Side-chain swaps in a minibinder against an Acinetobacter YadA-like protein

The target is a YadA-like family protein from Acinetobacter, possibly a single domain of it: YTNERVNALNSAFNDYRMETEQRFHKVDERFNRQGAMTAAMMNMSSSAASVKGQNRVGVGAGFQGQEQAVSIGYQRIINDNTSLTIGGAFTKEESSGGVGVGFGW

The starting design is an 89-residue helical minibinder: SNNIVKEFKDLLNDPDISKDWKLLKIAQKNGDLKGVVLALQKIKKKLLKKGSSLGIRIAKTIKKIIKAIKKAPKEDGDEDFDKEVPDDD

Backbone model:
Amino acid sequence: YTNERVNALNSAFNDYRMETEQRFHKVDERFNRQGAMTAAMMNMSSSAASVKGQNRVGVGAGFQGQEQAVSIGYQRIINDNTSLTIGGAFTKEESSGGVGVGFGW
Amino acid sequence: SNNIVKEFKDLLNDPDISKDWKLLKIAQKNGDLKGVVLALQKIKKKLLKKGSSLGIRIAKTIKKIIKAIKKAPKEDGDEDFDKEVPDDD
């Protein structure tokens, strides 16, 4: 009689706990995918900056936790003191992009 | 589950797209900005035809790259891209 009500309450608590843990794991995965995209863009940008020429294409990969990302980008050296960089990064679910301009003096 | 790095490598090594990557590298080495834009347009169109989720997202980034190239400050001697390199749909 009372045991059935207690068992139903325990089952509801366990279901809630499992659902909450799954939500936290998904958040952790998303954080790791963001870190992977950051690493991929940094490697893409560094690779493009490491080659010669006024028009440069770079590619990169990034990893954080169990997550991966890739990136492609373009850098243009307009002159000795000015550059333009643009790129994108991608995980299995997300895309991110950015633009940068460099100045020297 | 999903290995995005392998999928990216497979796109770059696709025979049709790989030819345009080679054209892009040649144009880059020669300082041929018109050739760079033409190669990027070809890669974008082929990625859209293949229809993969990654390919479509890369193609959108390539579109932004082309727009940025056209809006960038020009040096003396640079030509008007819009007259020599037509826009693509």
């Amino acid at each position: 009689y009372t045991n059935e009500r207690v068992n139903a309450l325990n089952s509801a608590f366990n279901d809630y706990r499992m659902e909450t843990e799954q939500r936290f794991h998904k958040v952790d995965e998303r954080f790791n995918r963001q870190g992977a995209m950051t690493a991929a863009m940094m490697n893409m940008s560094s690779s493009a900056a490491s080659v010669k020429g006024q028009n440069r294409v770079g590619v990169g990969a990034g990893f954080q936790g169990q997550e991966q990302a890739v990136s492609i980008g373009y850098q243009r050296i307009i002159n000795d003191n000015t550059s333009l960089t643009i790129g994108g990064a991608f995980t299995k679910e997300e895309s991110s992009g950015g633009v940068g301009v460099g100045f020297g003096w | 589950s999903n290995n995005i790095v392998k999928e990216f490598k497979d796109l770059l090594n696709d025979p049709d797209i790989s030819k345009d990557w080679k054209l892009l590298k040649i144009a880059q080495k020669n300082g041929d900005l018109k050739g760079v834009v033409l190669a990027l347009q070809k890669i974008k169109k082929k990625l859209l035809k293949k229809g993969s989720s990654l390919g479509i997202r890369i193609a959108k980034t390539i579109k932004k790259i082309i727009k940025a190239i056209k809006k960038a400050p020009k040096e003396d001697g640079d030509e008007d891209f819009d007259k020599e390199v037509p826009d693509d749909d």

The site lies mostly on target strands, where hydrophobic and aromatic residues such as Val57, Val70, Ile72, Tyr74, Ile86 and Phe90 mix with polar ones such as Asn55 and Gln68. It also takes in the target loop from Thr91 to Glu94.

All structures and outcomes here are computed predictions, untested by experiment. Each variant makes its swaps in the best binder so far, called the current lead.

Problem: Helix 4 takes two swaps, isoleucine 65 to glutamate and alanine 68 to threonine. Ile65 rests on target Tyr74 and Ile86, while Ala68 grazes target Leu84 and Ile86. What verdict describes the predicted effect on binding?

Solution: Decline. The variant cannot be placed reliably on the target. Burying a charge against hydrophobic residues is a plausible cause, though neither swap is tested alone.

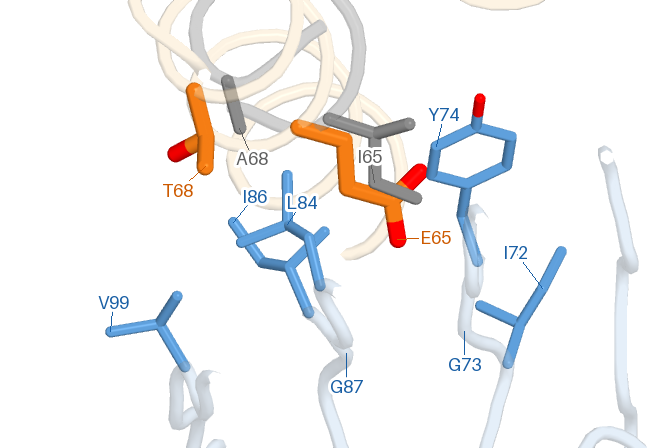
Isoleucine 65 to glutamate and alanine 68 to threonine near target Tyr74, Leu84 and Ile86, with old side chains gray, new ones orange and target residues blue. In every panel, a dashed line is a polar contact in that particular model; some don't hold up in repeat predictions, and the text doesn't count them.

Problem: Phe8, in helix 1, lies against target Val59 and Val70, and Asp78, in a loop, brushes target Arg76. What is the call on phenylalanine 8 to serine with aspartate 78 to tryptophan: keep, cut or indifferent?

Solution: Cut; predicted binding worsens. No dependable bound arrangement emerges. Small, polar serine probably cannot cover the valines as the ring does, but the tryptophan may share the blame.

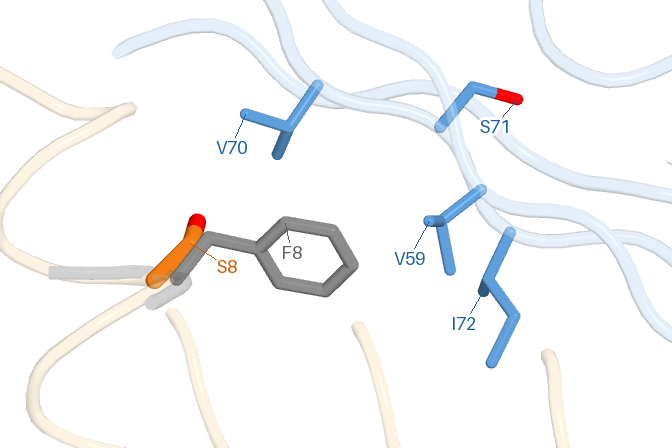
Phenylalanine 8 to serine, beside target Val59, Val70 and Ile72.

Problem: Asp10, in helix 1, makes no lasting contact with the target. Does aspartate 10 to asparagine give a better or a worse predicted binder?

Solution: Neither; it stays comparable. Asn10 is also out of contact, so the lost charge seems to matter little.

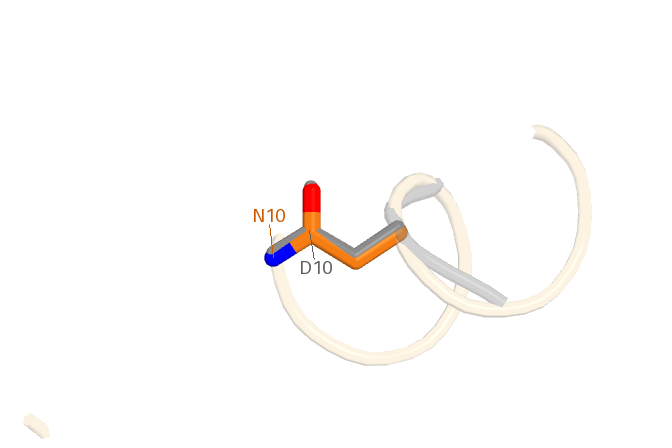
Aspartate 10 to asparagine, with no target residue near enough to draw.

Problem: In helix 4, Arg57 leans on target Phe90 and hydrogen bonds to target Ser95 and the backbone of Thr91 and Glu94. Ile65 meets target Tyr74 and Ile86. What do arginine 57 to phenylalanine and isoleucine 65 to phenylalanine mean for modelled binding?

Solution: Decline, and a large one. The binder's placement becomes uncertain. Phenylalanine cannot supply arginine's side-chain hydrogen bonds, and a ring may crowd position 65; either could be responsible.

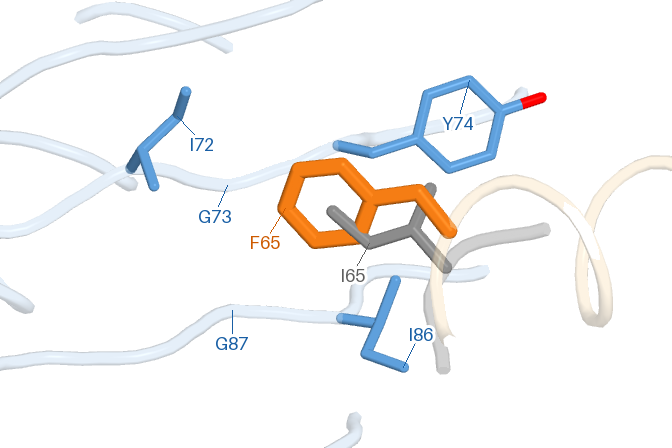
Isoleucine 65 to phenylalanine, near target Ile72, Tyr74 and Ile86.

Problem: Ser1, at the start of the binder chain, only skims target Lys92. Is serine 1 to glutamine one to keep, one to cut or indifferent?

Solution: Indifferent; predicted binding is flat. Gln1 finds no stable partner, suggesting that this tip contributes little.

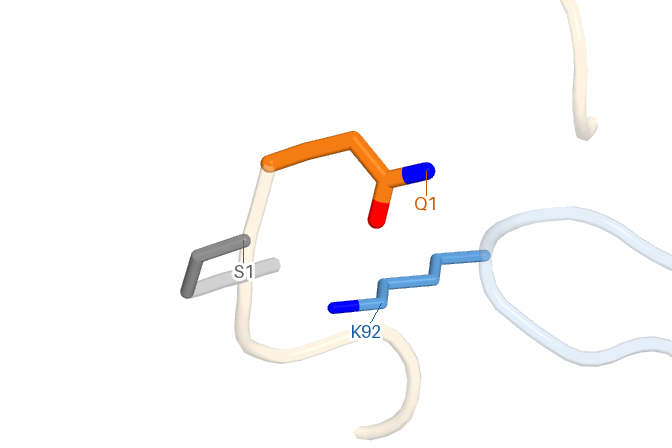
Serine 1 to glutamine near target Lys92, with the old binder overlaid on the new pose.

Problem: Ile65 sits against target Tyr74 and Ile86. Is isoleucine 65 to methionine, on its own, expected to make a better or a worse binder?

Solution: Neither; the two are comparable. Met65 keeps those partners and adds target Gly73. Elsewhere, binder Pro73 reaches target Ile78, while binder Trp21 leaves target Val57. This patch apparently tolerates a flexible hydrophobic chain.

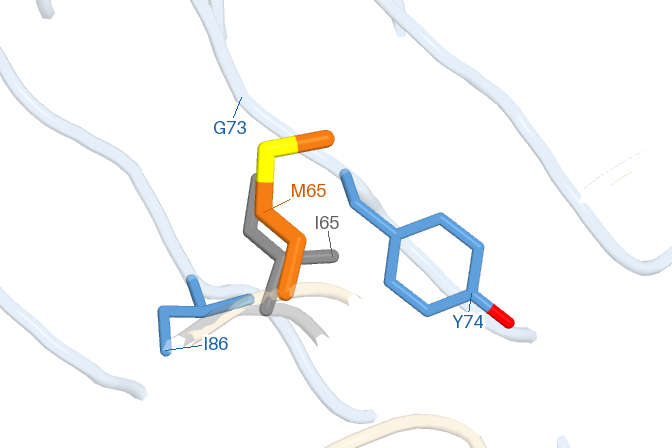
Isoleucine 65 to methionine, with target Gly73, Tyr74 and Ile86.

Problem: Val5, in helix 1, touches target Phe63, Gln68 and Val70, with a backbone hydrogen bond to Gln68. Ile58, in helix 4, touches target Phe90. Which word sums up the predicted binding change from valine 5 to isoleucine plus isoleucine 58 to valine?

Solution: None. Ile5 adds target Ala61 but loses the hydrogen bond, Val58 retains target Phe90, and binder Glu75 gains a hydrogen bond to target Gln54. These shifts may offset each other.

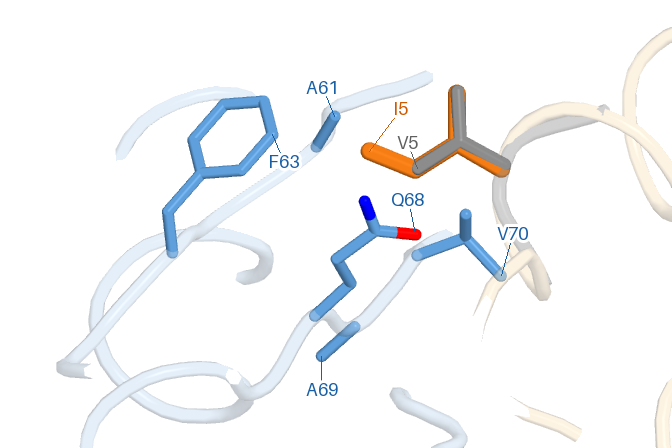
Valine 5 to isoleucine, among target Ala61, Phe63, Gln68 and Val70.

Problem: Ile4, in helix 1, contacts target Gln68, Ala69, Val70 and Thr91. Leu33, in helix 3, only grazes target Asn55, Tyr74 and Arg76. Keep, cut or indifferent for isoleucine 4 to valine with leucine 33 to threonine?

Solution: Keep; predicted binding improves, and this variant replaces the starting design as the current lead. Val4 holds the same partners, Thr33 hydrogen bonds to target Asn55, and binder Pro73 meets target Ile78. A hydroxyl may suit that polar neighborhood better than leucine does, although the swaps are not separated here.

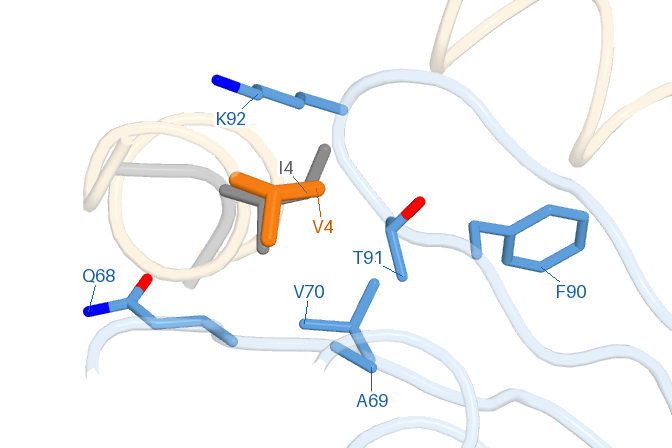
Isoleucine 4 to valine, beside target Gln68, Ala69, Val70 and Thr91.

Problem: Val36, in helix 3, scarcely reaches target Asn55. Does valine 36 to methionine make the modelled binder better or worse?

Solution: Better, and it becomes the current lead. Met36 settles against target Asn55 and binder Ala68 gains target Tyr74, while binder Gln28 and Pro73 stop resting on target Asn55 and Ile78, respectively. The longer side chain probably bridges a gap that valine leaves open.

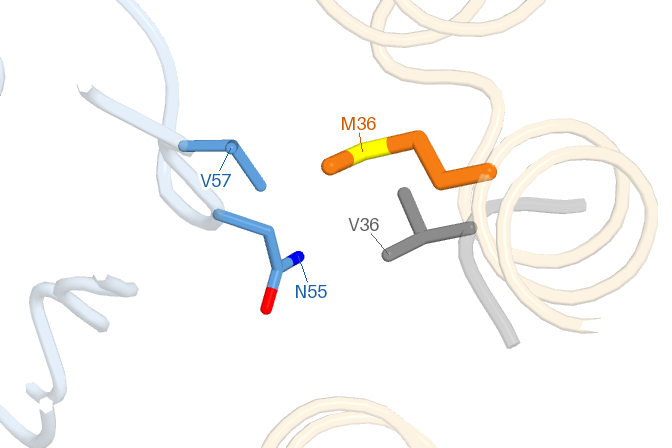
Valine 36 to methionine, near target Asn55 and Val57.

Problem: Ile43, in helix 3, has no consistent target contact, and Ile58 lies on target Phe90. What is the predicted binding consequence of isoleucine 43 to valine with isoleucine 58 to valine?

Solution: Improvement. Both swaps join the current lead. Val43 stays off the target and Val58 stays on target Phe90; binder Ile62 gains target Ile72, and binder Thr61 loses target Gly87. Smaller side chains may let helix 4 settle differently, but Val58 brings no gain in its earlier pairing, so credit remains unassigned.

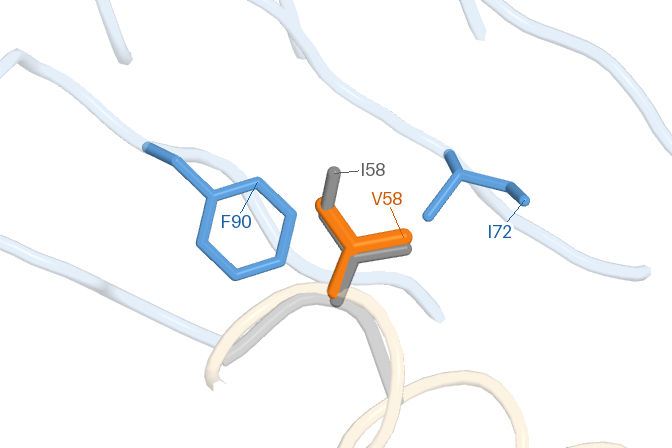
Isoleucine 58 to valine, with target Ile72 and Phe90.

Problem: Arg57 rests on target Phe90 and hydrogen bonds to target Ser95 and the backbone of Thr91, Lys92 and Glu94. Thr61, a helical turn away, touches target Ile72. What is the call on arginine 57 to histidine with threonine 61 to isoleucine?

Solution: Cut; predicted binding worsens greatly. His57 keeps target Phe90 but none of the hydrogen bonds, while Ile61 spreads over target Ile72, Gly88 and Phe90. Other contacts rearrange, with binder Val4 leaving target Thr91 and binder Leu24 leaving target Val57. Histidine is probably too short to reach the loop. Both variants lacking Arg57 fare very poorly, though each carries a second swap.

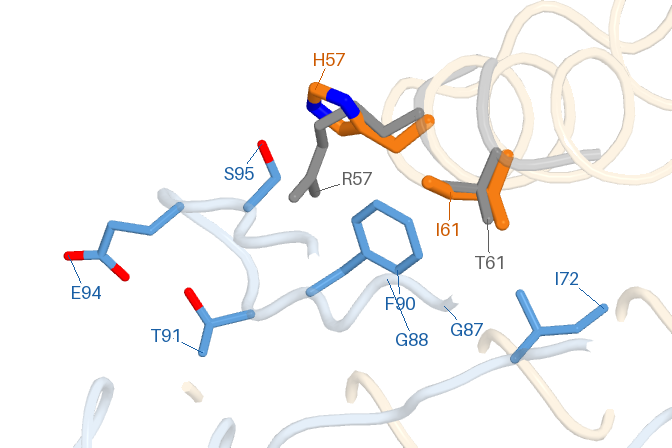
Arginine 57 to histidine and threonine 61 to isoleucine, near target Ile72, Phe90, Thr91, Glu94 and Ser95.

Problem: Lys64, in helix 4, brushes target Ile86. Should lysine 64 to glutamine be expected to give a better or a worse binder?

Solution: Neither; predicted binding stays comparable. Gln64 makes the same faint contact, and binder Thr61 regains target Gly87. The position appears peripheral.

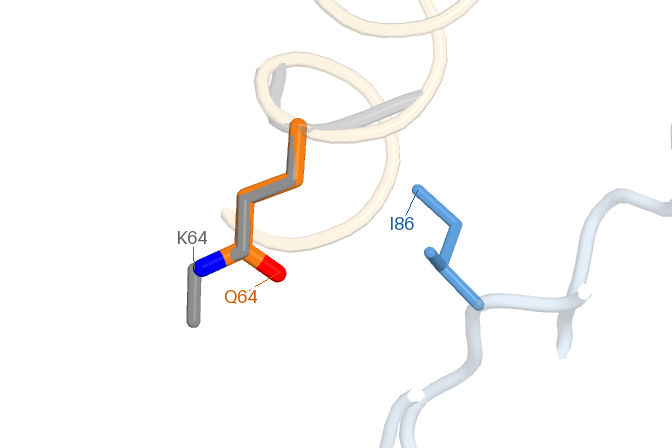
Lysine 64 to glutamine, beside target Ile86.

Problem: Ile69, in helix 4, presses on target Tyr74, while the terminal Asp89 has no regular target partner. What word captures the effect of isoleucine 69 to tyrosine with aspartate 89 to valine on computed binding?

Solution: Decline. Tyr69 merely skims target Asn55, Tyr74 and Arg76, and Val89 remains unengaged. Binder Ile65 loses target Ile86, and binder Ala68 loses target Tyr74. The bulky ring may unseat this end of the helix, though it is not tested alone.

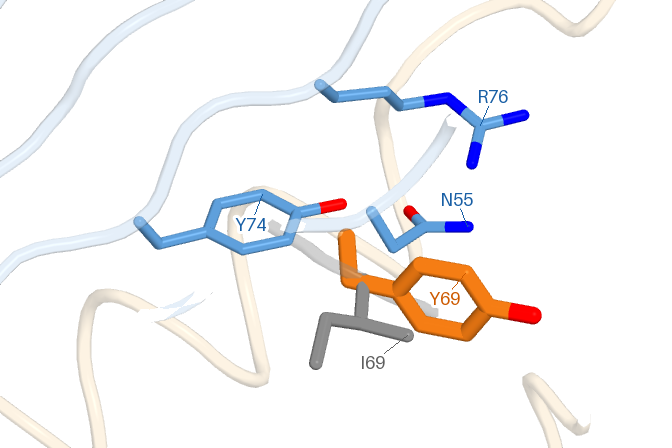
Isoleucine 69 to tyrosine, near target Asn55, Tyr74 and Arg76.

Problem: Glu84, in the binder's tail, forms no persistent target contact. Is glutamate 84 to alanine a keep, a cut or indifferent?

Solution: Indifferent; modelled binding is flat. Ala84 likewise has no target partner, which probably explains the result.

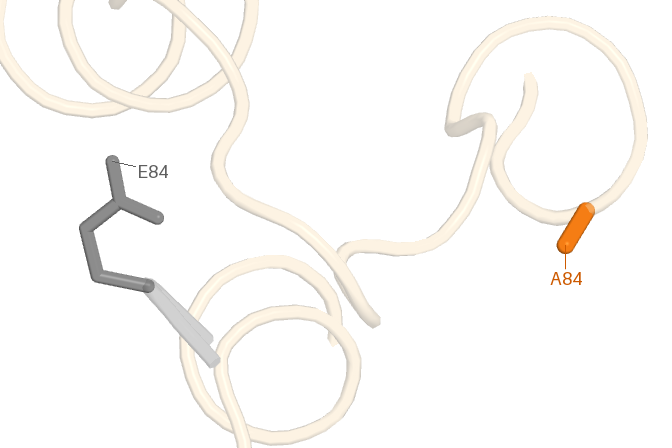
Glutamate 84 to alanine, with the old binder overlaid on the new pose and no target residue within drawing range.

Problem: Val4 touches target Gln68, Ala69 and Thr91, with a backbone hydrogen bond to Gln68. Glu79, in a loop, has no settled target contact. Does valine 4 to isoleucine with glutamate 79 to proline yield a better or a worse predicted binder?

Solution: Neither; it remains comparable. Ile4 adds target Val70, Pro79 stays unengaged, and binder Arg57 loses its bond to the target Lys92 backbone. Position 4 seems to accept either side chain, hinting that Thr33 matters more in their earlier shared gain.

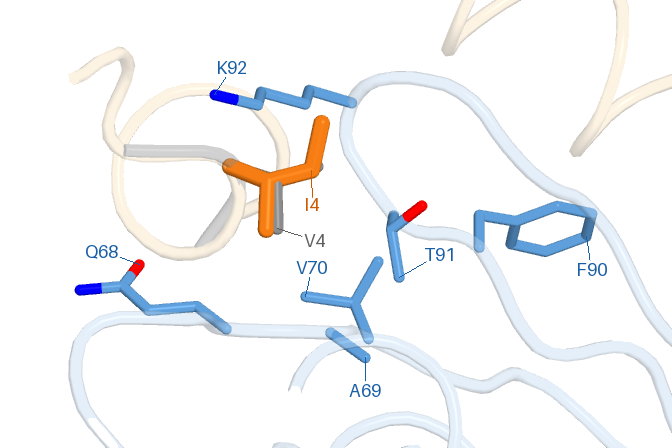
Valine 4 to isoleucine, with target Gln68, Ala69, Val70 and Thr91.

Problem: Gln28, in helix 2, lies against target Arg56 and hydrogen bonds to the target Val57 backbone. Ile65 covers target Gly73, Tyr74 and Ile86. What happens to predicted binding with glutamine 28 to methionine and isoleucine 65 to leucine?

Solution: Decline. Met28 touches both partners but lacks the hydrogen bond. Leu65 adds target Ile72, which binder Thr61 and Ile62 give up, and binder Leu24 leaves target Val57. The missing bond or the repacking could each be the cause.

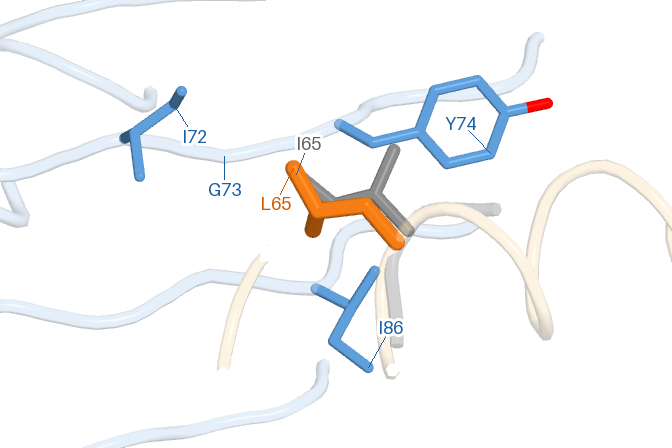
Isoleucine 65 to leucine, among target Ile72, Gly73, Tyr74 and Ile86.

The best design overall carries isoleucine 4 to valine, leucine 33 to threonine, valine 36 to methionine, isoleucine 43 to valine and isoleucine 58 to valine. It is predicted to bind far better than the start, with a confidently modelled interface: SNNVVKEFKDLLNDPDISKDWKLLKIAQKNGDTKGMVLALQKVKKKLLKKGSSLGIRVAKTIKKIIKAIKKAPKEDGDEDFDKEVPDDD

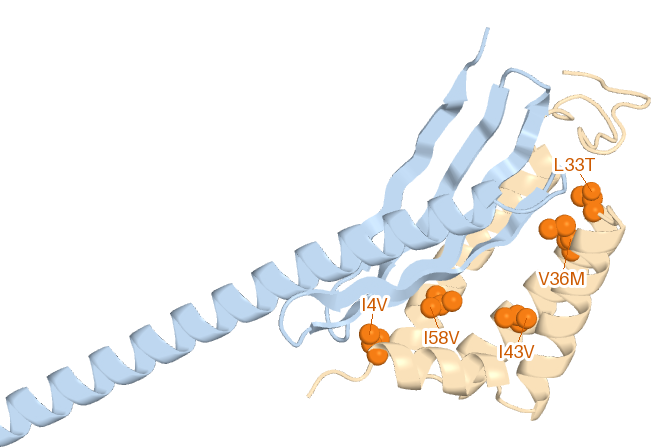
The whole final complex, with the target pale blue, the binder pale orange and side chains that differ from the start as orange spheres.

Against this target, the predictions favor well-fitted hydrophobic cover of the strands. Binder positions 4 and 5 suit valine or isoleucine near target Gln68, and Phe8 covers target Val59 and Val70. Binder Trp21 and Leu24 extend that cover to target Ile72 and Val57, and a long methionine at 36 reaches target Asn55. Along helix 4, Leu54 and Val58 meet target Phe90, Thr61 and Ile62 meet target Ile72, and Ile65, Ala68 and Ile69 meet target Tyr74. Methionine is also tolerated at 65.

The predictions also favor polar anchors to the target backbone, from binder Arg57 to the Thr91–Glu94 loop and from binder Gln28 to Val57. On the evidence of paired swaps, they argue against removing either anchor, making position 8 small and polar, placing a charge at 65, or putting aromatic rings at 65 or 69. The swaps tried at binder positions 1, 10, 64 and 84 make little predicted difference.